Q: The target is an AraC effector-binding domain-containing protein from Bacteroidota, possibly just one domain of it: MIAKTEIADQNQFFIAGISVRTTNKNGQSAKDIGELWTRFMDENLVEQITDRLSDDTYCAYFDYETDDRGPYTAIFGCKVESLGKIPVGFTGAAIPAGTYKIYYLSGEFPATIGEGWKEIWASDVKRKFTADYDFYEANPKSFEETEARIYVGI

The starting binder is a nanobody: QVQLVESGGGLVQAGGSLRLSCAASRRSIRYYAMAWFRQAPGKEREFVAKIENSSDTTTYGDSVKGRFTISRDKGKNTVYLQMDSLKPEDTAVYYCAAIDAMFVTTDAEDYAYWGQGTQVTVSS

Computed backbone of the complex, before any changes:
């Protein structure tokens, strides 16, 4: 659940990771994005992103055809300094600079991510649909205590 | 993708007990919410029990609450359903199901991965 929010400008950054083109219709995105997350974690794909700036991970949503009712791309991966060293089988994305509403999550990871998004979808936040992303801290005390945030482009 | 295989079904007298196992392979169950569903002939699939990966929180269907216990052993990559005080109404095919752990639900249609099922028959 959401513990606090703030609005802040964020700089552009780059992600190297694994991606999927998906939609929120008929629950498709929960399955596609869940598969990305589980594959990334269980196969330890972080180790293949050798130029990563940290072990923190991101799930970013971008290339919206229209808004959250149409197709978009999801990428799960790590922040990198450039897109010059994308591993075979991986993709890269530039996540735009802009103003984001930042949602600080409380509760047990990973369920708190889905719970957080449910609250956001029920809210009246005015989304820009350029990019949105989740942040997951590396090296938590325990897996369930992973710090997570959601960034919504406004 | 995770693969699930149920076992431990069989014939048991009313009032008896049975323990079902759901062995998972190809992925660690730590990344999934795990559930049991059941389906009797001519009926819709019914939620039985779930266990959340992150908190070990369990939820039970009303018809089995107090009699059934879901548990897991991460070391053996296996989920269990302990069924006590069995009734003829518990006769069904029992299915193990999984969904990636960030998506917790009791609705069967939301689960992405399913085992083949194991028959439980409770005689009076």

Where do they meet?

A: The binder's three CDR loops face a helical stretch of the target, roughly Ala30 to Glu43, and its surface near Glu108, Pro110 and Glu144. Numbering is sequential along each chain, with no antibody scheme. All structures and outcomes here are computed, not measured.

Q: What does the binder substitution Y31Q do?

A: The mutant is predicted to bind much more weakly. Tyr31 in CDR1 rests against target Trp37, Thr38, Met41 and Asp42, a patch that probably needs a broad ring. With glutamine, no reliable placement emerges, and the starting design remains the parent sequence.

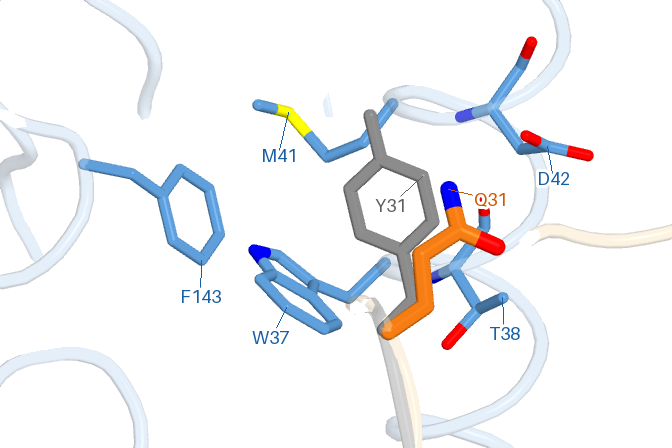
Y31Q, overlaid on the earlier pose near target Trp37, Thr38, Met41 and Asp42, with the old side chain gray, the new one orange and target residues blue. Only one of the repeated predictions is pictured each time, with dashes for its possible hydrogen bonds; the description keeps to bonds found in a majority of the models.

Q: And F103Y, in CDR3?

A: The modelled interaction gets weaker, so Phe103 stays. Its ring touches target Ala30. An added hydroxyl may suit that nonpolar contact poorly, but the mutant's pose is too uncertain to tell.

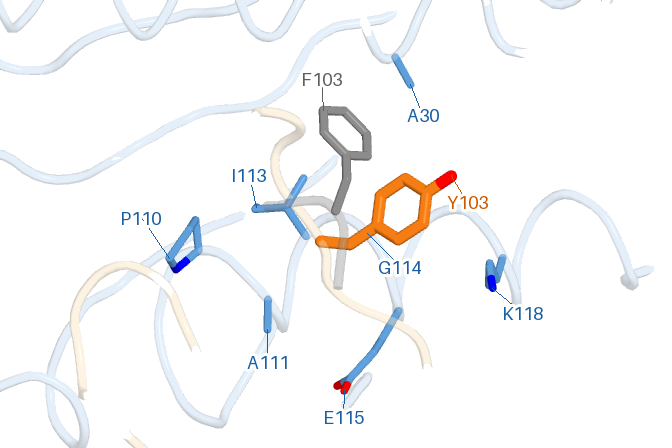
F103Y near target Ala30, Pro110 and Ile113.

Q: What about R27H, in CDR1?

A: Predicted binding weakens, and Arg27 is kept. Arginine forms salt bridges with target Asp42 and Glu43, which the shorter, mostly neutral histidine would struggle to replace. The mutant has no dependable pose.

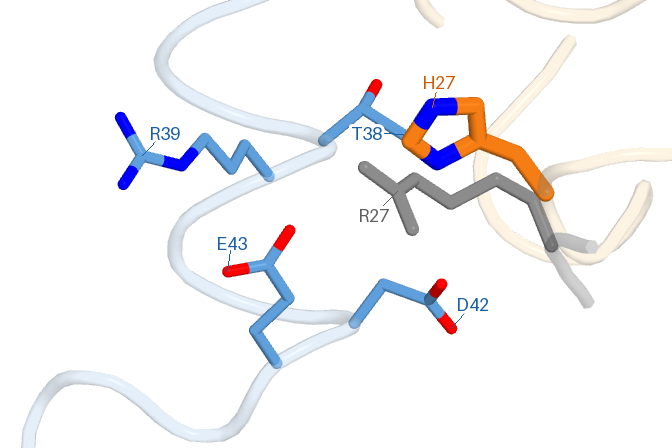
R27H near target Asp42 and Glu43.

Q: How does E52L+S55G+D100Q+D110E fare?

A: It is predicted to bind more tightly and becomes the parent sequence. In CDR2, Leu52 meets target Glu108, where glutamate had no steady contact. Gly55 drops serine's backbone hydrogen bond to Glu108, but binder Ser54 now bonds there. In CDR3, Gln100 trades aspartate's hydrogen bond to target Thr38 for wider packing across Gly34, Trp37 and Thr38. Binder Glu110 loses aspartate's faint touch on target Lys31. This mutant alone cannot apportion the credit.

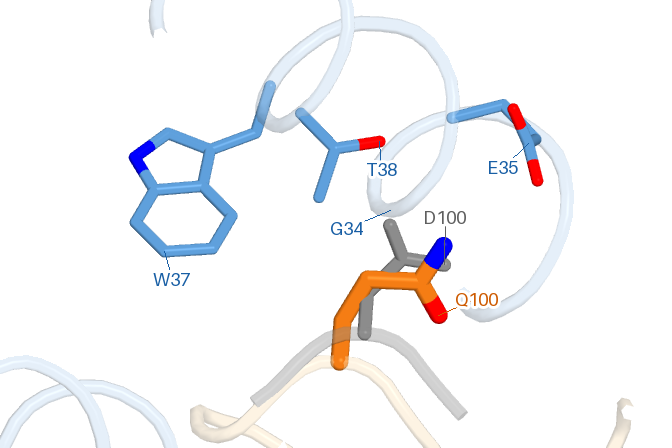
D100Q beside target Gly34, Trp37 and Thr38.

Q: What happens with A112S, in CDR3?

A: The modelled interaction is essentially unchanged, so alanine stays. It has no steady contact, and serine only grazes target Lys31, while binder Gln100 slips off target Thr38.

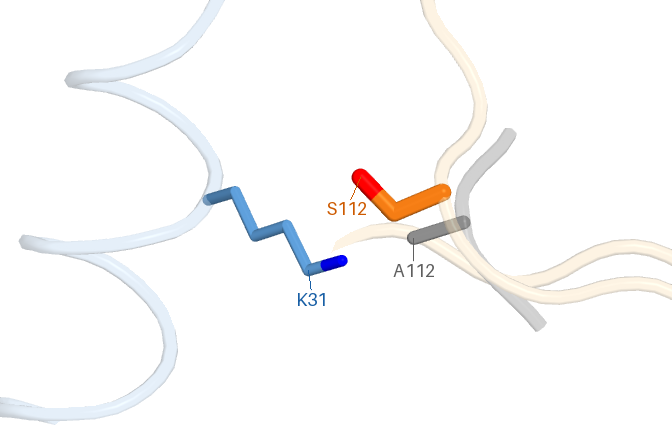
A112S beside target Lys31.

Q: And Q100L?

A: The modelled interaction gets stronger, and Leu100 is carried forward. Like glutamine, it touches target Gly34 and Trp37, but it reaches Ile33 instead of Thr38. That greasy surface plausibly prefers hydrocarbon to an amide. CDR1 also adjusts: Ser28 gains a backbone hydrogen bond to target Asp42, Arg27 loses its salt bridge there, and Tyr31 reaches target Phe109.

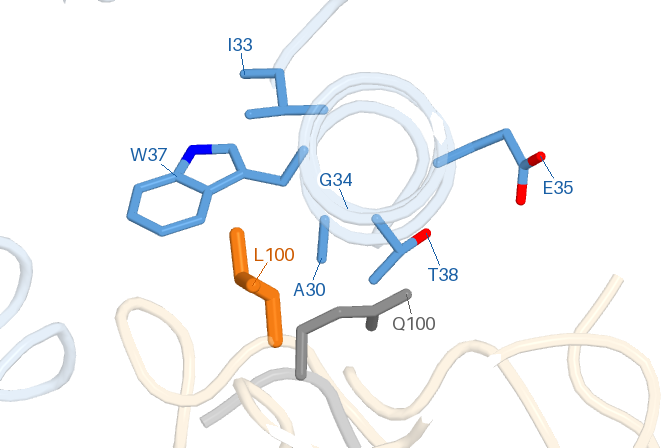
Q100L beside target Ile33, Gly34 and Trp37.

Q: What does A112S do in this parent sequence?

A: The mutant is predicted to bind much more tightly and is adopted. Ala112 already lies against target Lys31 here, and serine keeps that contact while hydrogen bonding to the lysine's backbone. Binder Glu110 also bonds to the backbone of target Gly27. Leu100 has probably positioned the loop so that the hydroxyl can reach a partner.

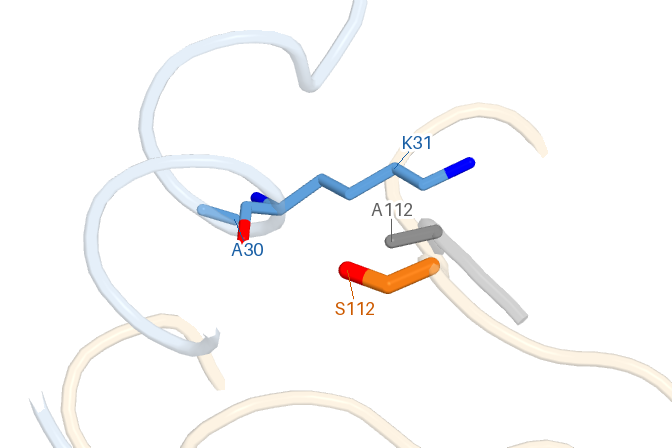
A112S beside target Ala30 and Lys31.

Q: What about R30W+D56S?

A: The pair strengthens the modelled interaction and joins the parent sequence. In CDR1, Arg30 touches target Phe143, whereas tryptophan covers Met41 too. In CDR2, Asp56 sits near the like-charged target Glu144, and neutral serine just brushes it and Glu108. Added nonpolar contact, reduced repulsion or both could be responsible.

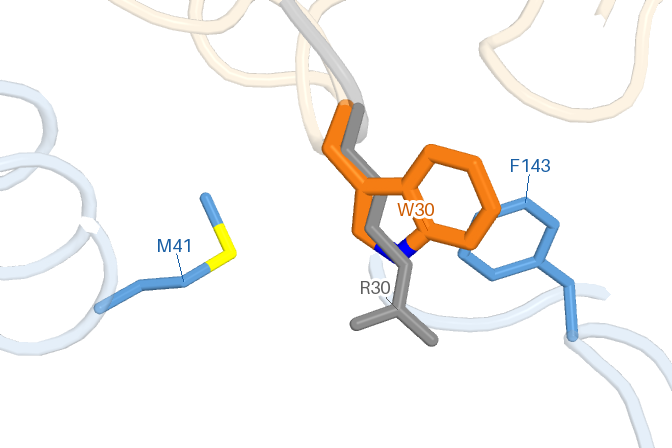
R30W beside target Met41 and Phe143.

Q: How does R27K+S28Y+Y31F+Y32K fare?

A: It is predicted to bind far more weakly and is dropped. In the parent sequence, Arg27 pairs with target Asp42 and Glu43, Ser28 bonds to Asp42, Tyr31 fills a nonpolar patch, and Tyr32 lies on target Gly34 and Thr38. With all four replaced, no trustworthy pose remains, and no single substitution can be blamed.

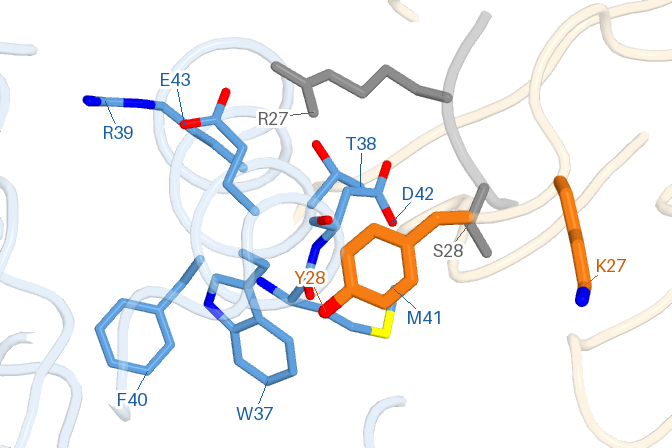
R27K+S28Y, overlaid on the earlier pose near target Arg39, Asp42 and Glu43.

Q: And S112Q?

A: The modelled interaction gets much weaker, so Ser112 stays. Glutamine loses the bond to the backbone of target Lys31 and merely skims Ala30, Lys31, Gly34 and Glu35. It seems too long for this spot. CDR1 also loses contacts, including the salt bridge to target Glu43.

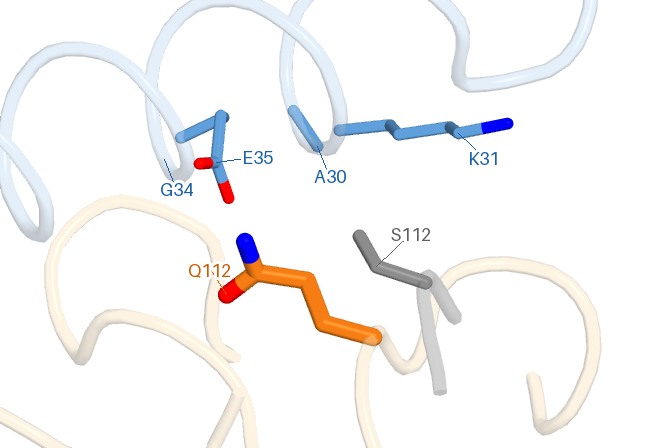
S112Q near target Ala30, Lys31, Gly34 and Glu35.

Q: What does Y32F do?

A: Predicted binding stays about level, and the parent sequence keeps tyrosine. Phenylalanine gives up the contact and backbone hydrogen bond with target Gly34 but still rests on Thr38, suggesting that the hydroxyl is dispensable.

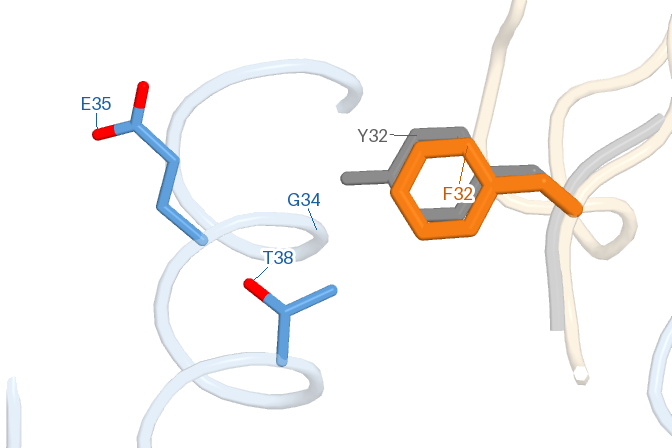
Y32F beside target Gly34 and Thr38.

Q: What about Y31Q in the current parent sequence?

A: It is predicted to bind much more weakly and is set aside. Tyr31 now nestles among target Trp37, Met41, Phe109, Pro110 and Phe143, while glutamine only grazes Trp37, Thr38 and Pro110. A slim, polar side chain apparently cannot fill that hydrophobic space.

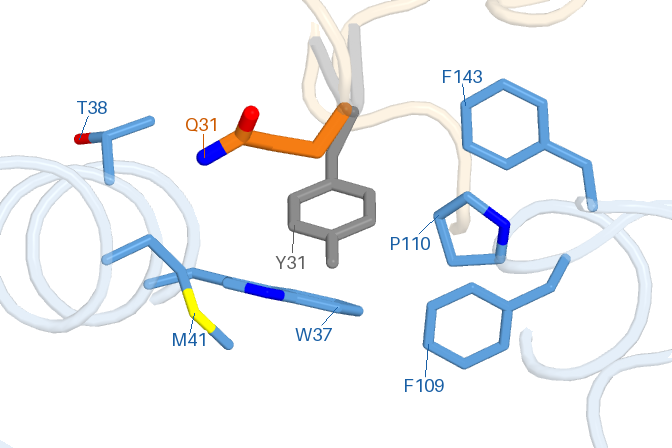
Y31Q among target Trp37, Met41, Phe109, Pro110 and Phe143.

Q: And Y31H+L100I?

A: The modelled interaction weakens sharply, so neither is kept. His31 still touches target Trp37 and Met41, adds Thr38 and hydrogen bonds to Asp42, but it misses Phe109, Pro110 and Phe143. Ile100, branched closer to the backbone than leucine, loses target Ile33. Either loss of nonpolar contact could matter.

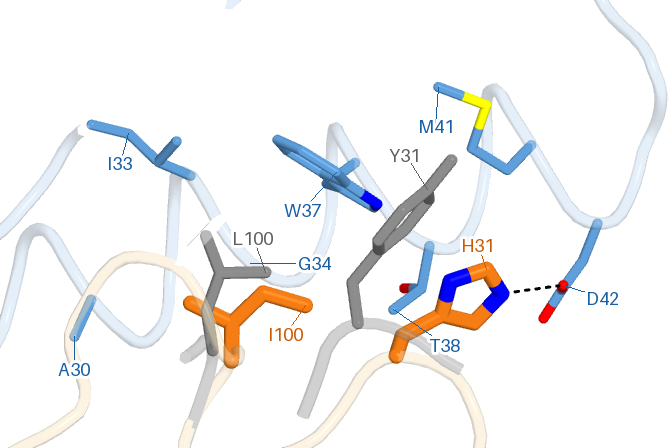
Y31H+L100I near target Ile33, Trp37, Met41 and Asp42.

Q: How does W30R+L100F+E110D+S112A fare?

A: This mutant is predicted to bind far more weakly, leaving the parent sequence in place. Arg30 loses tryptophan's hold on target Met41 and Phe143. Asp110 and Ala112 lose the bonds to the backbones of target Gly27 and Lys31, and binder Arg27 loses both salt bridges. Phe100 keeps leucine's contacts and adds target Pro110, but its own effect cannot be separated from the three reversions.

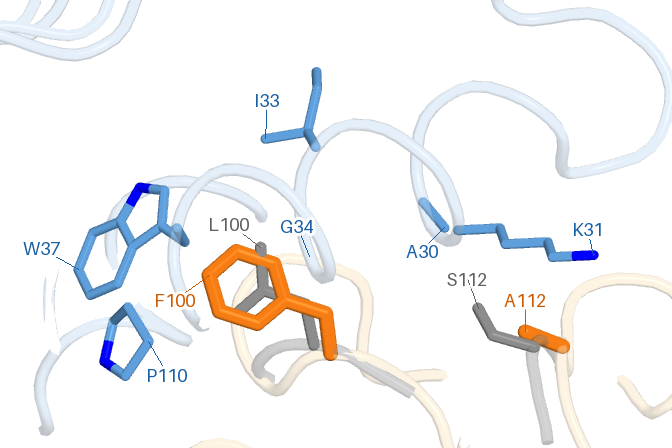
L100F+S112A near target Lys31, Ile33, Trp37 and Pro110.

Q: What about N53R+S56T, in CDR2?

A: The modelled interaction gets much weaker, and both are discarded. Arg53 keeps asparagine's contact with target Phe143 and its bond to the Phe109 backbone, even adding one to Glu108. Thr56 loses only faint contacts. These local changes explain little, though binder Trp30 and Tyr31 lose some packing, perhaps because the loops shift.

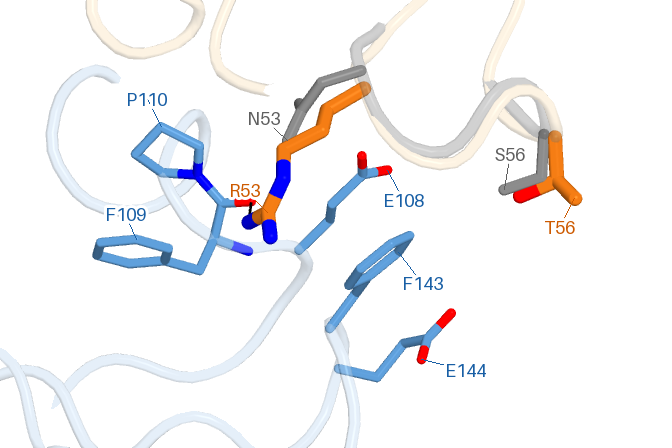
N53R+S56T near target Glu108, Phe109, Phe143 and Glu144.

Q: And L52E?

A: Predicted binding becomes much weaker, so Leu52 stays. Leucine lies against target Glu108 and Ala111, whereas glutamate puts a negative charge near Glu108 and Glu115. Binder Thr57 also loses its hydrogen bond to Glu108. Repulsion and lost packing are the likely causes, which suggests E52L contributed to the earlier joint gain.

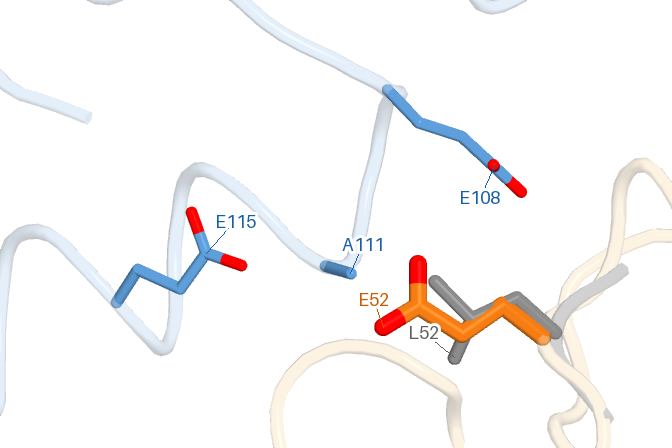
L52E near target Glu108, Ala111 and Glu115.

Q: What does Y32H+F103Y do?

A: The mutant is predicted to bind more weakly and is not adopted. His32 loses target Gly34 and hardly reaches Thr38. Tyr103 keeps target Ala30 and Ile33 but loses Ser29, and binder Arg27 loses its salt bridges. F103Y alone weakened the starting design's modelled interaction, so histidine's share is unclear.

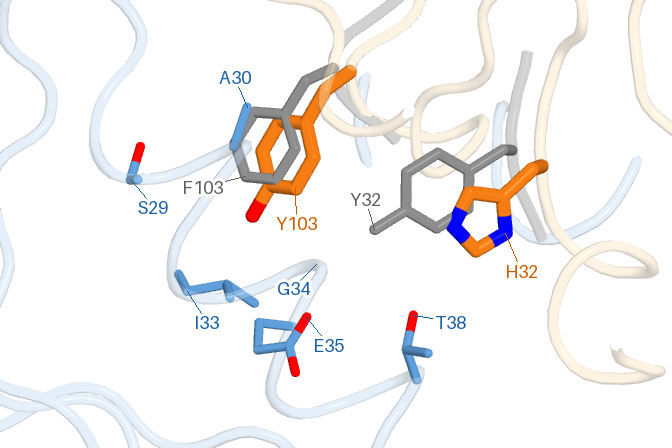
Y32H+F103Y near target Ser29, Ala30, Ile33, Gly34 and Thr38.

Q: Which design comes out best overall?

A: The one carrying R30W+E52L+S55G+D56S+D100L+D110E+A112S. It has a confidently modelled interface and is predicted to bind much more tightly than the start.

Its sequence is: QVQLVESGGGLVQAGGSLRLSCAASRRSIWYYAMAWFRQAPGKEREFVAKILNSGSTTTYGDSVKGRFTISRDKGKNTVYLQMDSLKPEDTAVYYCAAILAMFVTTDAEEYSYWGQGTQVTVSS

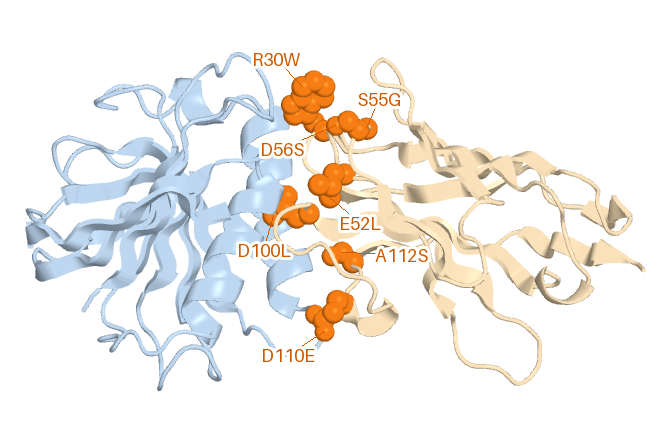
The final complex, with the target pale blue, the binder pale orange and side chains that differ from the start as orange spheres.

Q: What does this target want from a binder?

A: The predictions favor hydrophobic cover for target Ile33, Trp37, Met41, Phe109, Pro110 and Phe143. On the binder, that means a large aromatic, tyrosine, at 31 and leucine at 100, supported by Met102, Phe103 and probably Trp30. Position 32 accepts tyrosine or phenylalanine against target Thr38.

Around that core, they favor binder Arg27 facing target Asp42 and Glu43, and leucine at 52 beside target Glu108, which binder Ser54 and Thr57 hydrogen bond to. Position 112 wants a small hydrogen-bond donor, serine, for the backbone of target Lys31, though this pays off only with Leu100 in place.

They disfavor glutamine at binder positions 31 and 112, histidine at 27, tyrosine at 103 and negative charge at 52, next to the target's glutamates. Asn53 and Ser56 are best left alone, although their substitutions are only assessed together.